# Minibinder variants against a 4Fe-4S ferredoxin-type protein

The starting design is a 75-residue minibinder whose four helices sit against a 4Fe-4S ferredoxin-type domain-containing protein from Acidobacteriota.

Starting design: QREMYERMYRVYQHMDVSAILKRVLAYLRDNADETPIYRELWERFRNIDPETITAKDLTLMMMEVHEVKRRHRNQ

Target: MRQLRIDMTKCNYGRDCNHECEADCATKVFKVDDPALAALHIRDHGDGTGHAILCDQCGDCVVVCPAEALKRNKLGVVMINKKLCVGCYMCIGFCEKEAFERNPDWVEPYKCTACGICVKACPHAALEIVEVPEPAARII

The predicted pose of the binder on its target:
């Protein structure tokens, strides 16, 4: 499956960049003029450490979706079908990565789809799209 | 919190909340040993009868999901 990966040894948590990854994700992918509404987030802890919040395509949201609006595509990326989604937020509740974002004006939530816009935006080349094995299917 | 509660409550009023809870309980049962979060959620919810809940009950349960996650994140 296709997934976004970050090298935290190259990412300085926005200390020496302008958060271009978040800005371009928000504006170019989701068409919102607010980097806080990007599908990935970089958090600076203020003590020389940090972390990223991003979807790893684990598929827990596919299992819990009562409308079956979430499915893997041929690249293994979990996609939201806007026509089926009812906006119940079950996927948000059971995402341990907290990788879903909301826009209150939209029915469906959204998440990273491994599109690679942020990879091109990062001035430190800290982000990449990789191919990894799909996780084992979960039984409901 | 209030906006998310009202959003979920409005949606759940038009859904089969019994079927949703059955799906949630099966998921939690099968994953209770994966993380402390899922173990706690399973222990909280395992005895709830899906045939007895309302849209308000499911909304409150989902608000509990967020609270449990918040507590474990702060540890």
């Amino acid at each position: 499956m296709r997934q976004l990966r970050i090298d935290m040894t190259k990412c300085n948590y926005g200390r020496d960049c302008n958060h271009e990854c978040e800005a371009d994700c928000a504006t170019k992918v989701f068409k919102v003029d607010d980097p806080a509404l990007a599908a990935l987030h970089i958090r600076d802890h203020g003590d020389g450490t940090g972390h990223a919040i991003l979807c790893d395509q684990c598929g827990d949201c596919v299992v819990v979706c009562p409308a079956e609006a979430l499915k893997r595509n041929k690249l293994g990326v979990v996609m939201i079908n806007k026509k089926l989604c009812v906006g119940c937020y079950m996927c948000i509740g059971f995402c341990e990565k907290e990788a879903f974002e909301r826009n209150p004006d939209w029915v469906e939530p959204y998440k990273c789809t491994a599109c690679g816009i942020c990879v091109k935006a990062c001035p430190h080349a800290a982000l990449e799209i990789v191919e990894v094995p799909e996780p084992a299917a979960r039984i409901i | 919190q209030r906006e998310m509660y009202e959003r979920m409550y409005r949606v759940y009023q038009h859904m089969d909340v019994s079927a949703i809870l059955k799906r949630v309980l099966a998921y939690l049962r099968d994953n209770a040993d994966e993380t402390p979060i899922y173990r706690e959620l399973w222990e909280r919810f395992r005895n709830i009868d899906p045939e007895t809940i309302t849209a308000k009950d499911l909304t409150l349960m989902m608000m509990e999901v967020h609270e449990v996650k918040r507590r474990h994140r702060n540890q």

The binder's helix 1 follows the target loop from Val86 to Tyr89. Helix 2 covers target Val63, Val64, Pro66 and Phe94, helix 3 reaches Phe94 and Glu96, and helix 4 lies over Met90 and Gly93. All structures and outcomes here come from computation, and none has been measured. Each variant is built on and compared with the baseline, the best design so far.

## I20L

What happens when I20L swaps one isomer for another in helix 2? Predicted binding is far weaker. Binder Ile20 rests on target Pro66 and Met90, whereas the leucine variant cannot be placed reliably. With size and hydrophobicity conserved, side-chain shape probably matters here.

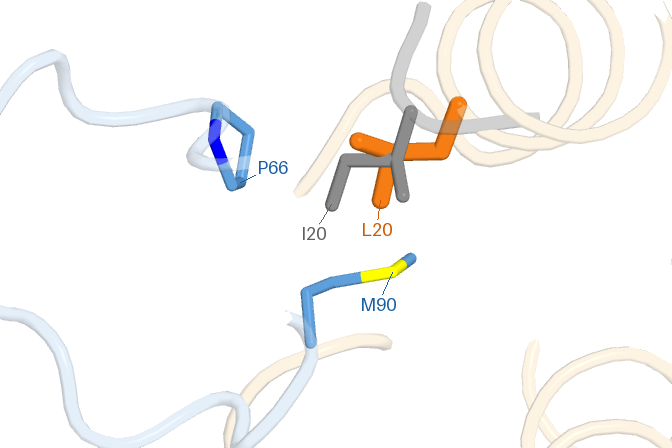
I20L is shown with the old side chain in gray, the new one in orange, and target Pro66 and Met90 in blue. Each close-up shows one of several predicted models, with close polar atoms joined by dashes; only those that persist from model to model count as bonds in the text.

## E3V + Y27I + Y38F

How does E3V + Y27I + Y38F fare? It underperforms severely in silico, with no dependable pose. In the baseline, binder Glu3 forms a salt bridge with target Arg102, while binder Tyr27 and Tyr38 hydrogen-bond to target Asp60 and the Phe94 backbone, respectively. None of the replacements can make those bonds, but their individual costs are unknown.

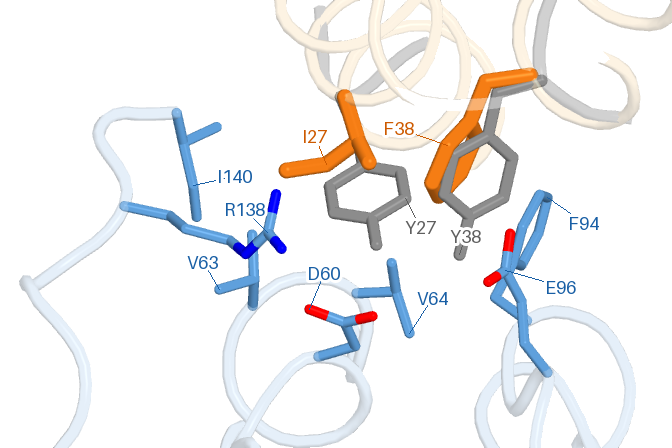
Y27I and Y38F are overlaid on the baseline pose near target Asp60, Val63, Val64 and Phe94.

## R7K + R23E + L41I

What does R7K + R23E + L41I do? It sharply reduces predicted binding, and the binder sits differently. Binder Arg23 had paired with target Glu68 and bonded to the Val63 backbone; Glu23 only grazes target Val86. Binder residue 7 moves from target Tyr89 to Gly93, and Ile41 in helix 3 has no stable partner. Charge reversal beside Glu68 is one plausible cause.

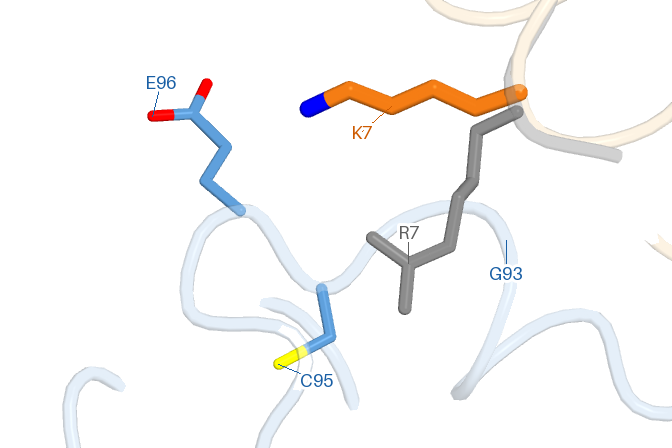
R7K appears near target Gly93, Cys95 and Glu96, with the old binder laid onto the new pose.

## H66D

Does H66D, in helix 4, change anything? Predicted binding is improved, and this variant becomes the baseline. Binder His66 only brushed target Ile92 and Gly93, and Asp66 just brushes Gly93, so direct contacts explain little. The benefit may be indirect: binder Lys69 gains a salt bridge with target Glu98, while binder Met4 and Tyr12 now reach target Arg102 and Met90, respectively.

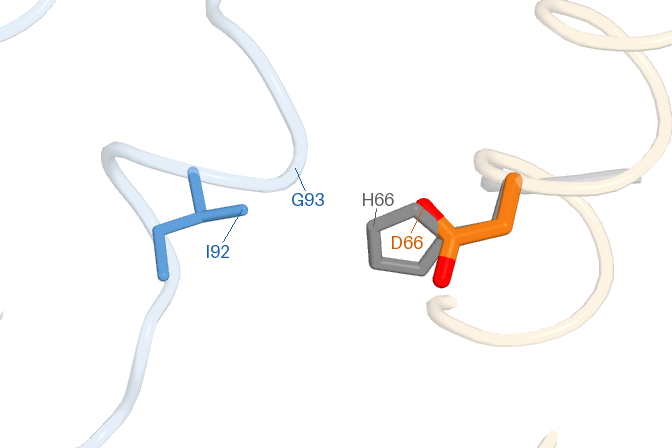
H66D is shown beside target Ile92 and Gly93.

## I20W

What follows when I20W puts a large ring in helix 2? Predicted binding is much weaker. Binder Trp20 still meets target Pro66 and Met90 and adds a bond to the Val64 backbone, but the pose shifts. Binder Met4 leaves target Tyr89 and Arg102, and binder Arg7 loses its bond to Tyr89. Taken with I20L, this suggests a site closely fitted to isoleucine.

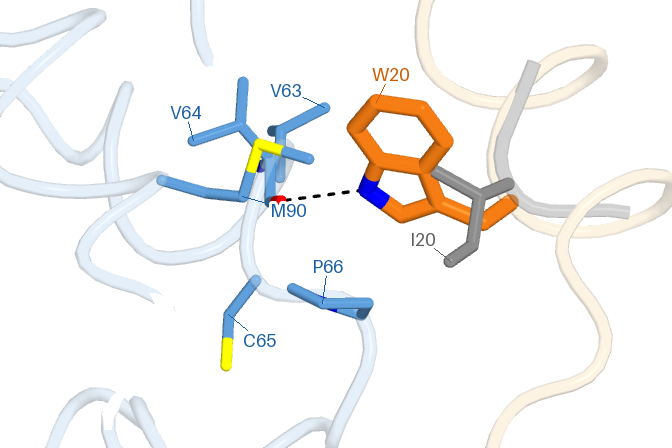
I20W is drawn with target Val64, Pro66 and Met90, the old binder superimposed on the new pose.

## R7A + Y12A + Y38H

Where does R7A + Y12A + Y38H rank? It underperforms the baseline in silico. The alanines strip helix 1 of hydrogen bonds and most of those side chains' packing around target Cys88, Tyr89, Trp106 and Val107. Binder His38 trades the target's Phe94 backbone for bonds to Asp60 and Glu96, which apparently do not compensate.

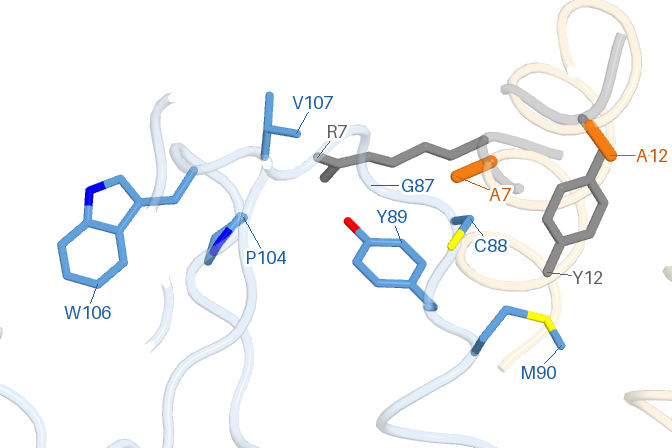
R7A and Y12A face target Cys88, Tyr89, Met90 and Trp106.

## K69Y

How does the design respond to K69Y? Predicted binding is greatly reduced, and no reliable pose emerges. From helix 4, binder Lys69 had bonded to the backbone of target Ile92 and Gly93 and paired with Glu98. Backbone oxygens and a carboxylate suit a flexible, positive side chain, which a rigid, neutral ring probably cannot replace.

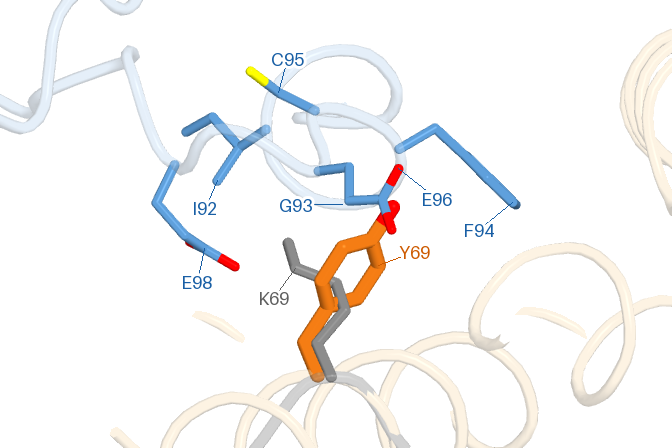
K69Y is placed on the baseline pose beside target Ile92, Gly93 and Glu98.

## M4L + R7N + R23P

What comes of M4L + R7N + R23P? The result is far weaker predicted binding. Binder Leu4 keeps the packing against target Tyr89 and Arg102, but neither Asn7 nor Pro23 holds on to the target. Proline forfeits the salt bridge to target Glu68 and may also distort helix 2, since it lacks a backbone amide hydrogen.

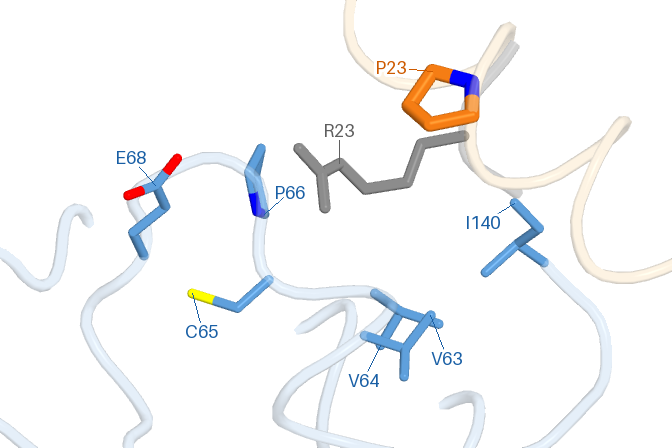
R23P is seen with target Val63, Pro66, Glu68 and Ile140.

## M4I + M8L + M62V

What is the effect of replacing methionines with M4I + M8L + M62V? The variant underperforms heavily in silico and adopts another pose. Binder residues 4 and 8 leave target Tyr89 for the Phe94 area, while binder Val62 keeps target Met90 but loses Phe94. Flexible methionines may fit this surface better than branched side chains, though no single position is isolated.

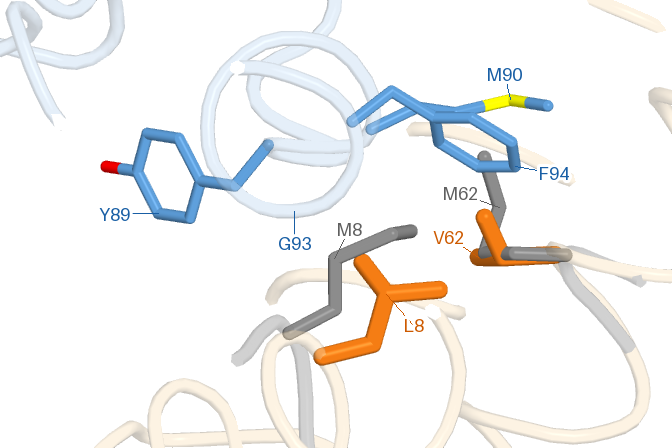
M62V and M8L appear with target Tyr89, Met90 and Phe94, the old binder aligned to the new pose.

## Y12M + R23Y + K69S

How does Y12M + R23Y + K69S compare? Predicted binding is much reduced, leaving no trustworthy pose. The replaced binder residues had bonded to the target backbone at Cys88, Val63, Ile92 and Gly93. Removing the positive partners of target Glu68 and Glu98 together is a likely contributor.

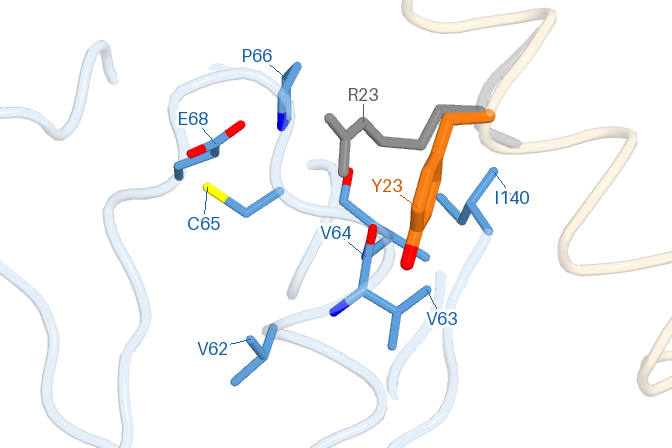
R23Y is overlaid on the baseline pose near target Val63, Pro66 and Glu68.

## V24I

Does the extra carbon of V24I matter? Predicted binding is essentially unchanged, so the baseline keeps Val24. In helix 2, binder Ile24 retains target Phe94 and also reaches Met90, as does binder Leu58. This hydrophobic patch seems to have room for the addition without rewarding it.

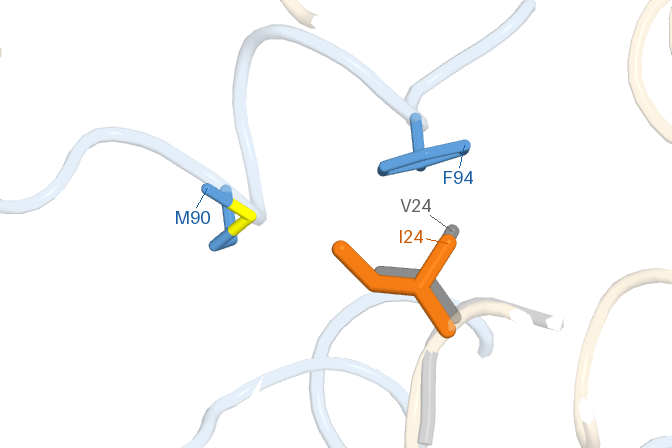
V24I is shown against target Met90 and Phe94.

## V11M + R23F + N31Q

What happens with V11M + R23F + N31Q? It underperforms by a wide margin in silico, and its placement is uncertain. Binder Val11 had nestled against target Val86, Gly87 and Cys88, and binder Asn31 had bonded to target Arg138. Phenylalanine cannot reproduce the polar contacts of binder Arg23, a plausible cause, although the other mutations may contribute.

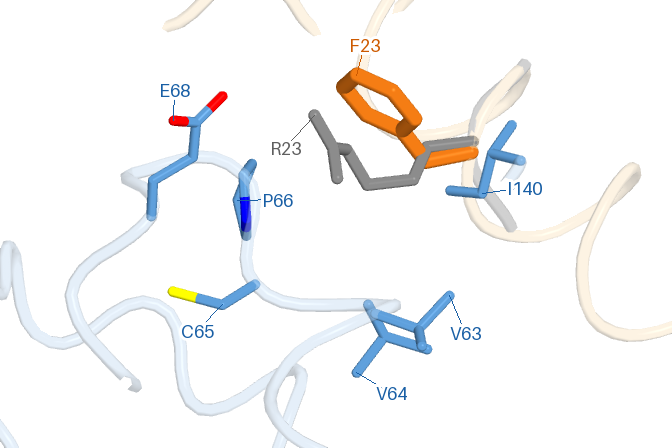
R23F is set on the baseline pose among target Val63, Pro66, Glu68 and Ile140.

## Y12F + Y27F + T35K

Where does Y12F + Y27F + T35K rank? It outperforms in silico, and all three mutations enter the baseline. Binder Phe12 still lies against target Cys88 and Met90, and binder Phe27 against target Asp60, Val63 and Val64, although the tyrosine hydrogen bonds are gone. In a binder loop, Lys35 replaces threonine's bond to target Glu96 with salt bridges to Asp60 and Glu96. That charge match may help, but the credit belongs to the set.

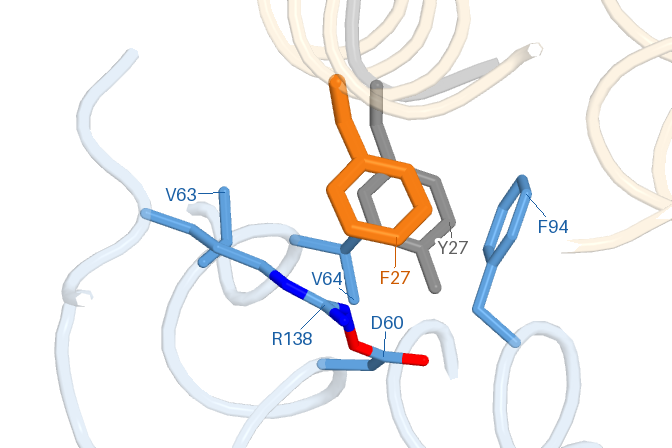
Y27F is drawn beside target Asp60, Val63 and Val64.

## F12W + Y38K + N47G

What does F12W + Y38K + N47G bring? Predicted binding is weaker. Binder Trp12 keeps target Cys88 and Met90, and binder loop position 47 stays out of contact. Binder Lys38 pairs with target Asp60 as binder Lys35 loses that pairing. Repulsion may contribute, because binder Lys38 now lies near target Arg138, and binder Glu34 near target Asp60.

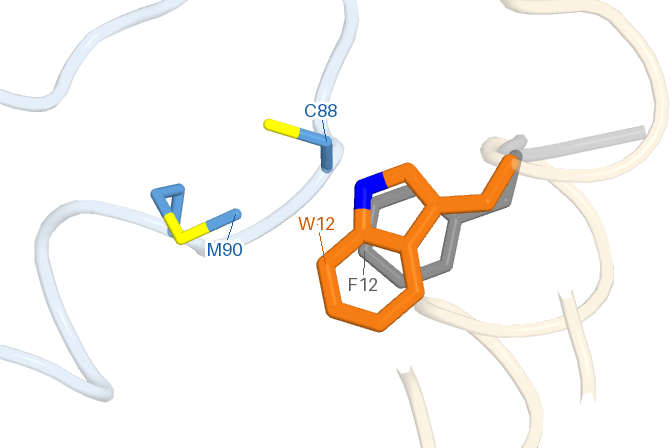
F12W appears next to target Cys88 and Met90.

## F12Y + Y38K + H72P

And how does F12Y + Y38K + H72P fare? Predicted binding stays about level, and the baseline stands. Binder Tyr12 regains its bond to the target's Cys88 backbone, while position 72 in helix 4 remains unengaged. Binder Lys38 again pairs with target Asp60, and binder Lys35 loses its salt bridges. Gains and losses may cancel, and Y38K alone seems unlikely to explain the previous decline.

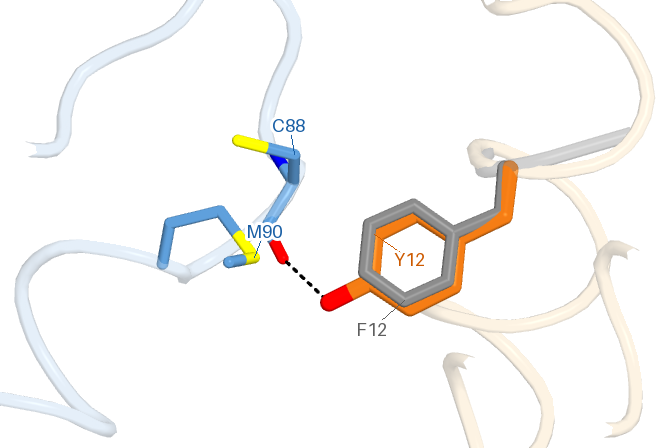
F12Y is pictured with target Cys88 and Met90.

## K69R

What if K69R puts arginine in helix 4? Predicted binding is practically unchanged, and the baseline retains lysine. Binder Arg69 keeps the backbone bond to target Gly93, loses those to Ile92 and Cys95, and forms a salt bridge with Glu98. The contrast with K69Y suggests that a long, positive side chain is what counts.

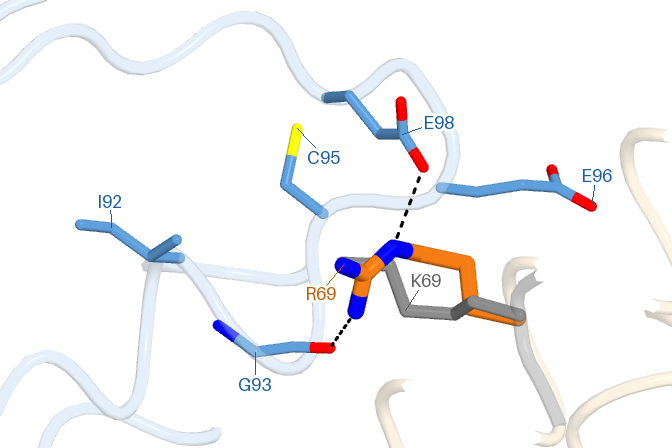
K69R is shown among target Ile92, Gly93, Cys95 and Glu98.

## E3D + M4S + F12R

How does the binder respond to E3D + M4S + F12R in helix 1? Predicted binding is far weaker, with no credible pose. Binder Glu3 had paired with target Arg102, binder Met4 had covered target Tyr89, and binder Phe12 had lain on target Cys88 and Met90. Polar replacements probably suit those nonpolar contacts poorly, and the shorter acid may not reach its partner.

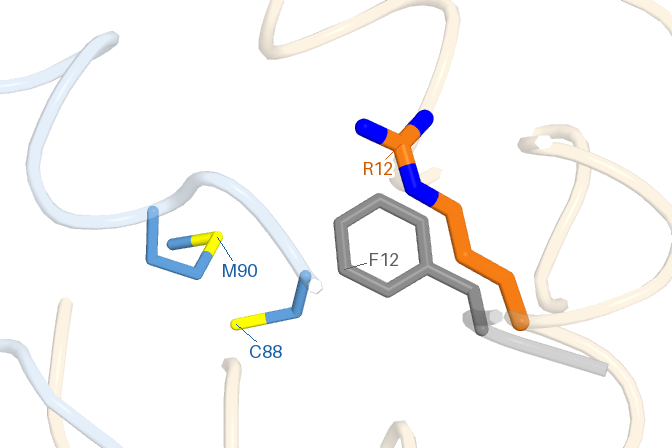
F12R is superimposed on the baseline pose beside target Cys88 and Met90.

## R7V + D66E + K69R

What results from R7V + D66E + K69R? It roughly matches the baseline in silico and is not carried forward. Binder Val7 still touches target Tyr89 but cannot hydrogen-bond to it or to Trp106, so those bonds appear dispensable in this combination. Binder Glu66 has no lasting contact, and binder Arg69 again pairs with target Glu98.

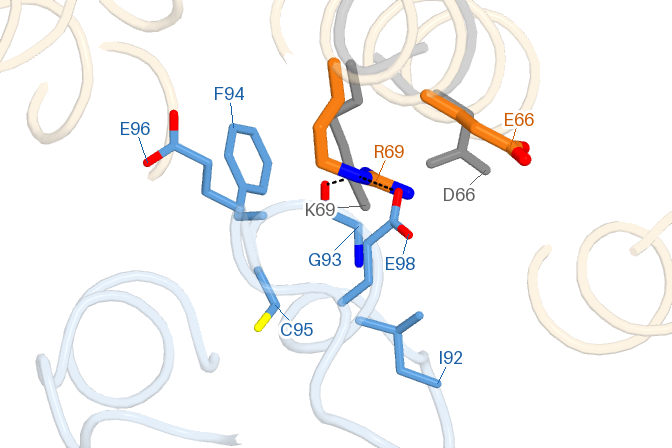
K69R and D66E are drawn near target Gly93, Glu96 and Glu98.

## R73A

Does R73A, near the end of helix 4, make a difference? Predicted binding is about the same, so the baseline keeps Arg73. Alanine gives up the packing and salt bridge with target Glu98. That pairing seems to add little, as is common for salt bridges exposed to water.

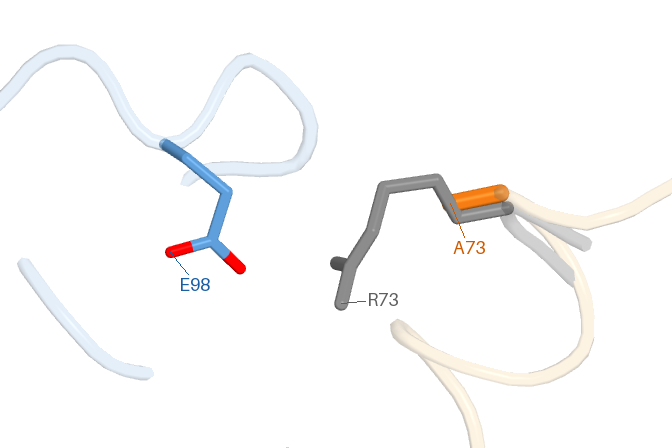
R73A is shown with target Glu98.

## The resulting design

The best design overall carries Y12F + Y27F + T35K + H66D, and its predicted binding is far stronger than that of the starting design, with a confidently modelled interface.

Final design: QREMYERMYRVFQHMDVSAILKRVLAFLRDNADEKPIYRELWERFRNIDPETITAKDLTLMMMEVDEVKRRHRNQ

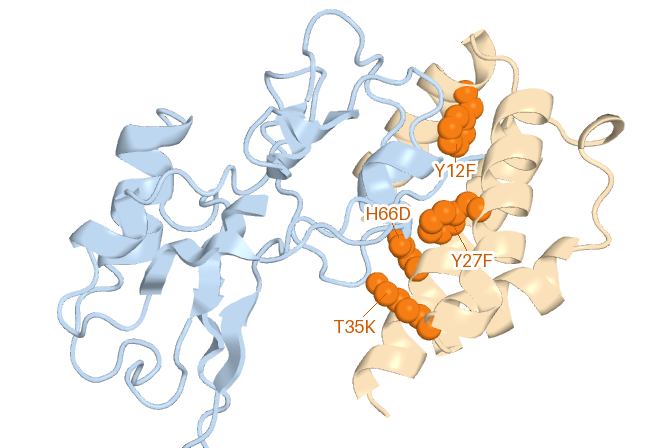
The whole final complex shows the target in pale blue and the binder in pale orange, with side chains that differ from the start as orange spheres.

## What this target wants from a binder

The predictions favor a closely fitted hydrophobic center. Binder position 20 prefers isoleucine to leucine or tryptophan against target Pro66 and Met90. Binder Met4 and Met8 cover target Tyr89, and binder Met62 covers target Met90 and Phe94, though these methionines are supported only as a group. Aromatic rings suit binder positions 12 and 27, where hydroxyl groups appear optional.

Around that center, they favor positive side chains facing the target's acids and backbone oxygens. Binder position 69 takes lysine or arginine near target Gly93 and Glu98, and binder Lys35 complements target Asp60 and Glu96. Binder Arg23, opposite target Glu68, looks worth keeping: every variant replacing it has far weaker predicted binding, although each carries other mutations too. At binder position 66, aspartate is favored over histidine despite making little contact.

There is latitude for isoleucine at binder position 24, alanine at 73 and, in one combination, valine at 7. The predictions argue against reshaping binder Ile20, removing the positive charge at 23 or 69, exchanging the interface methionines together for branched residues, or putting small or charged side chains in place of helix 1's hydrophobic contacts.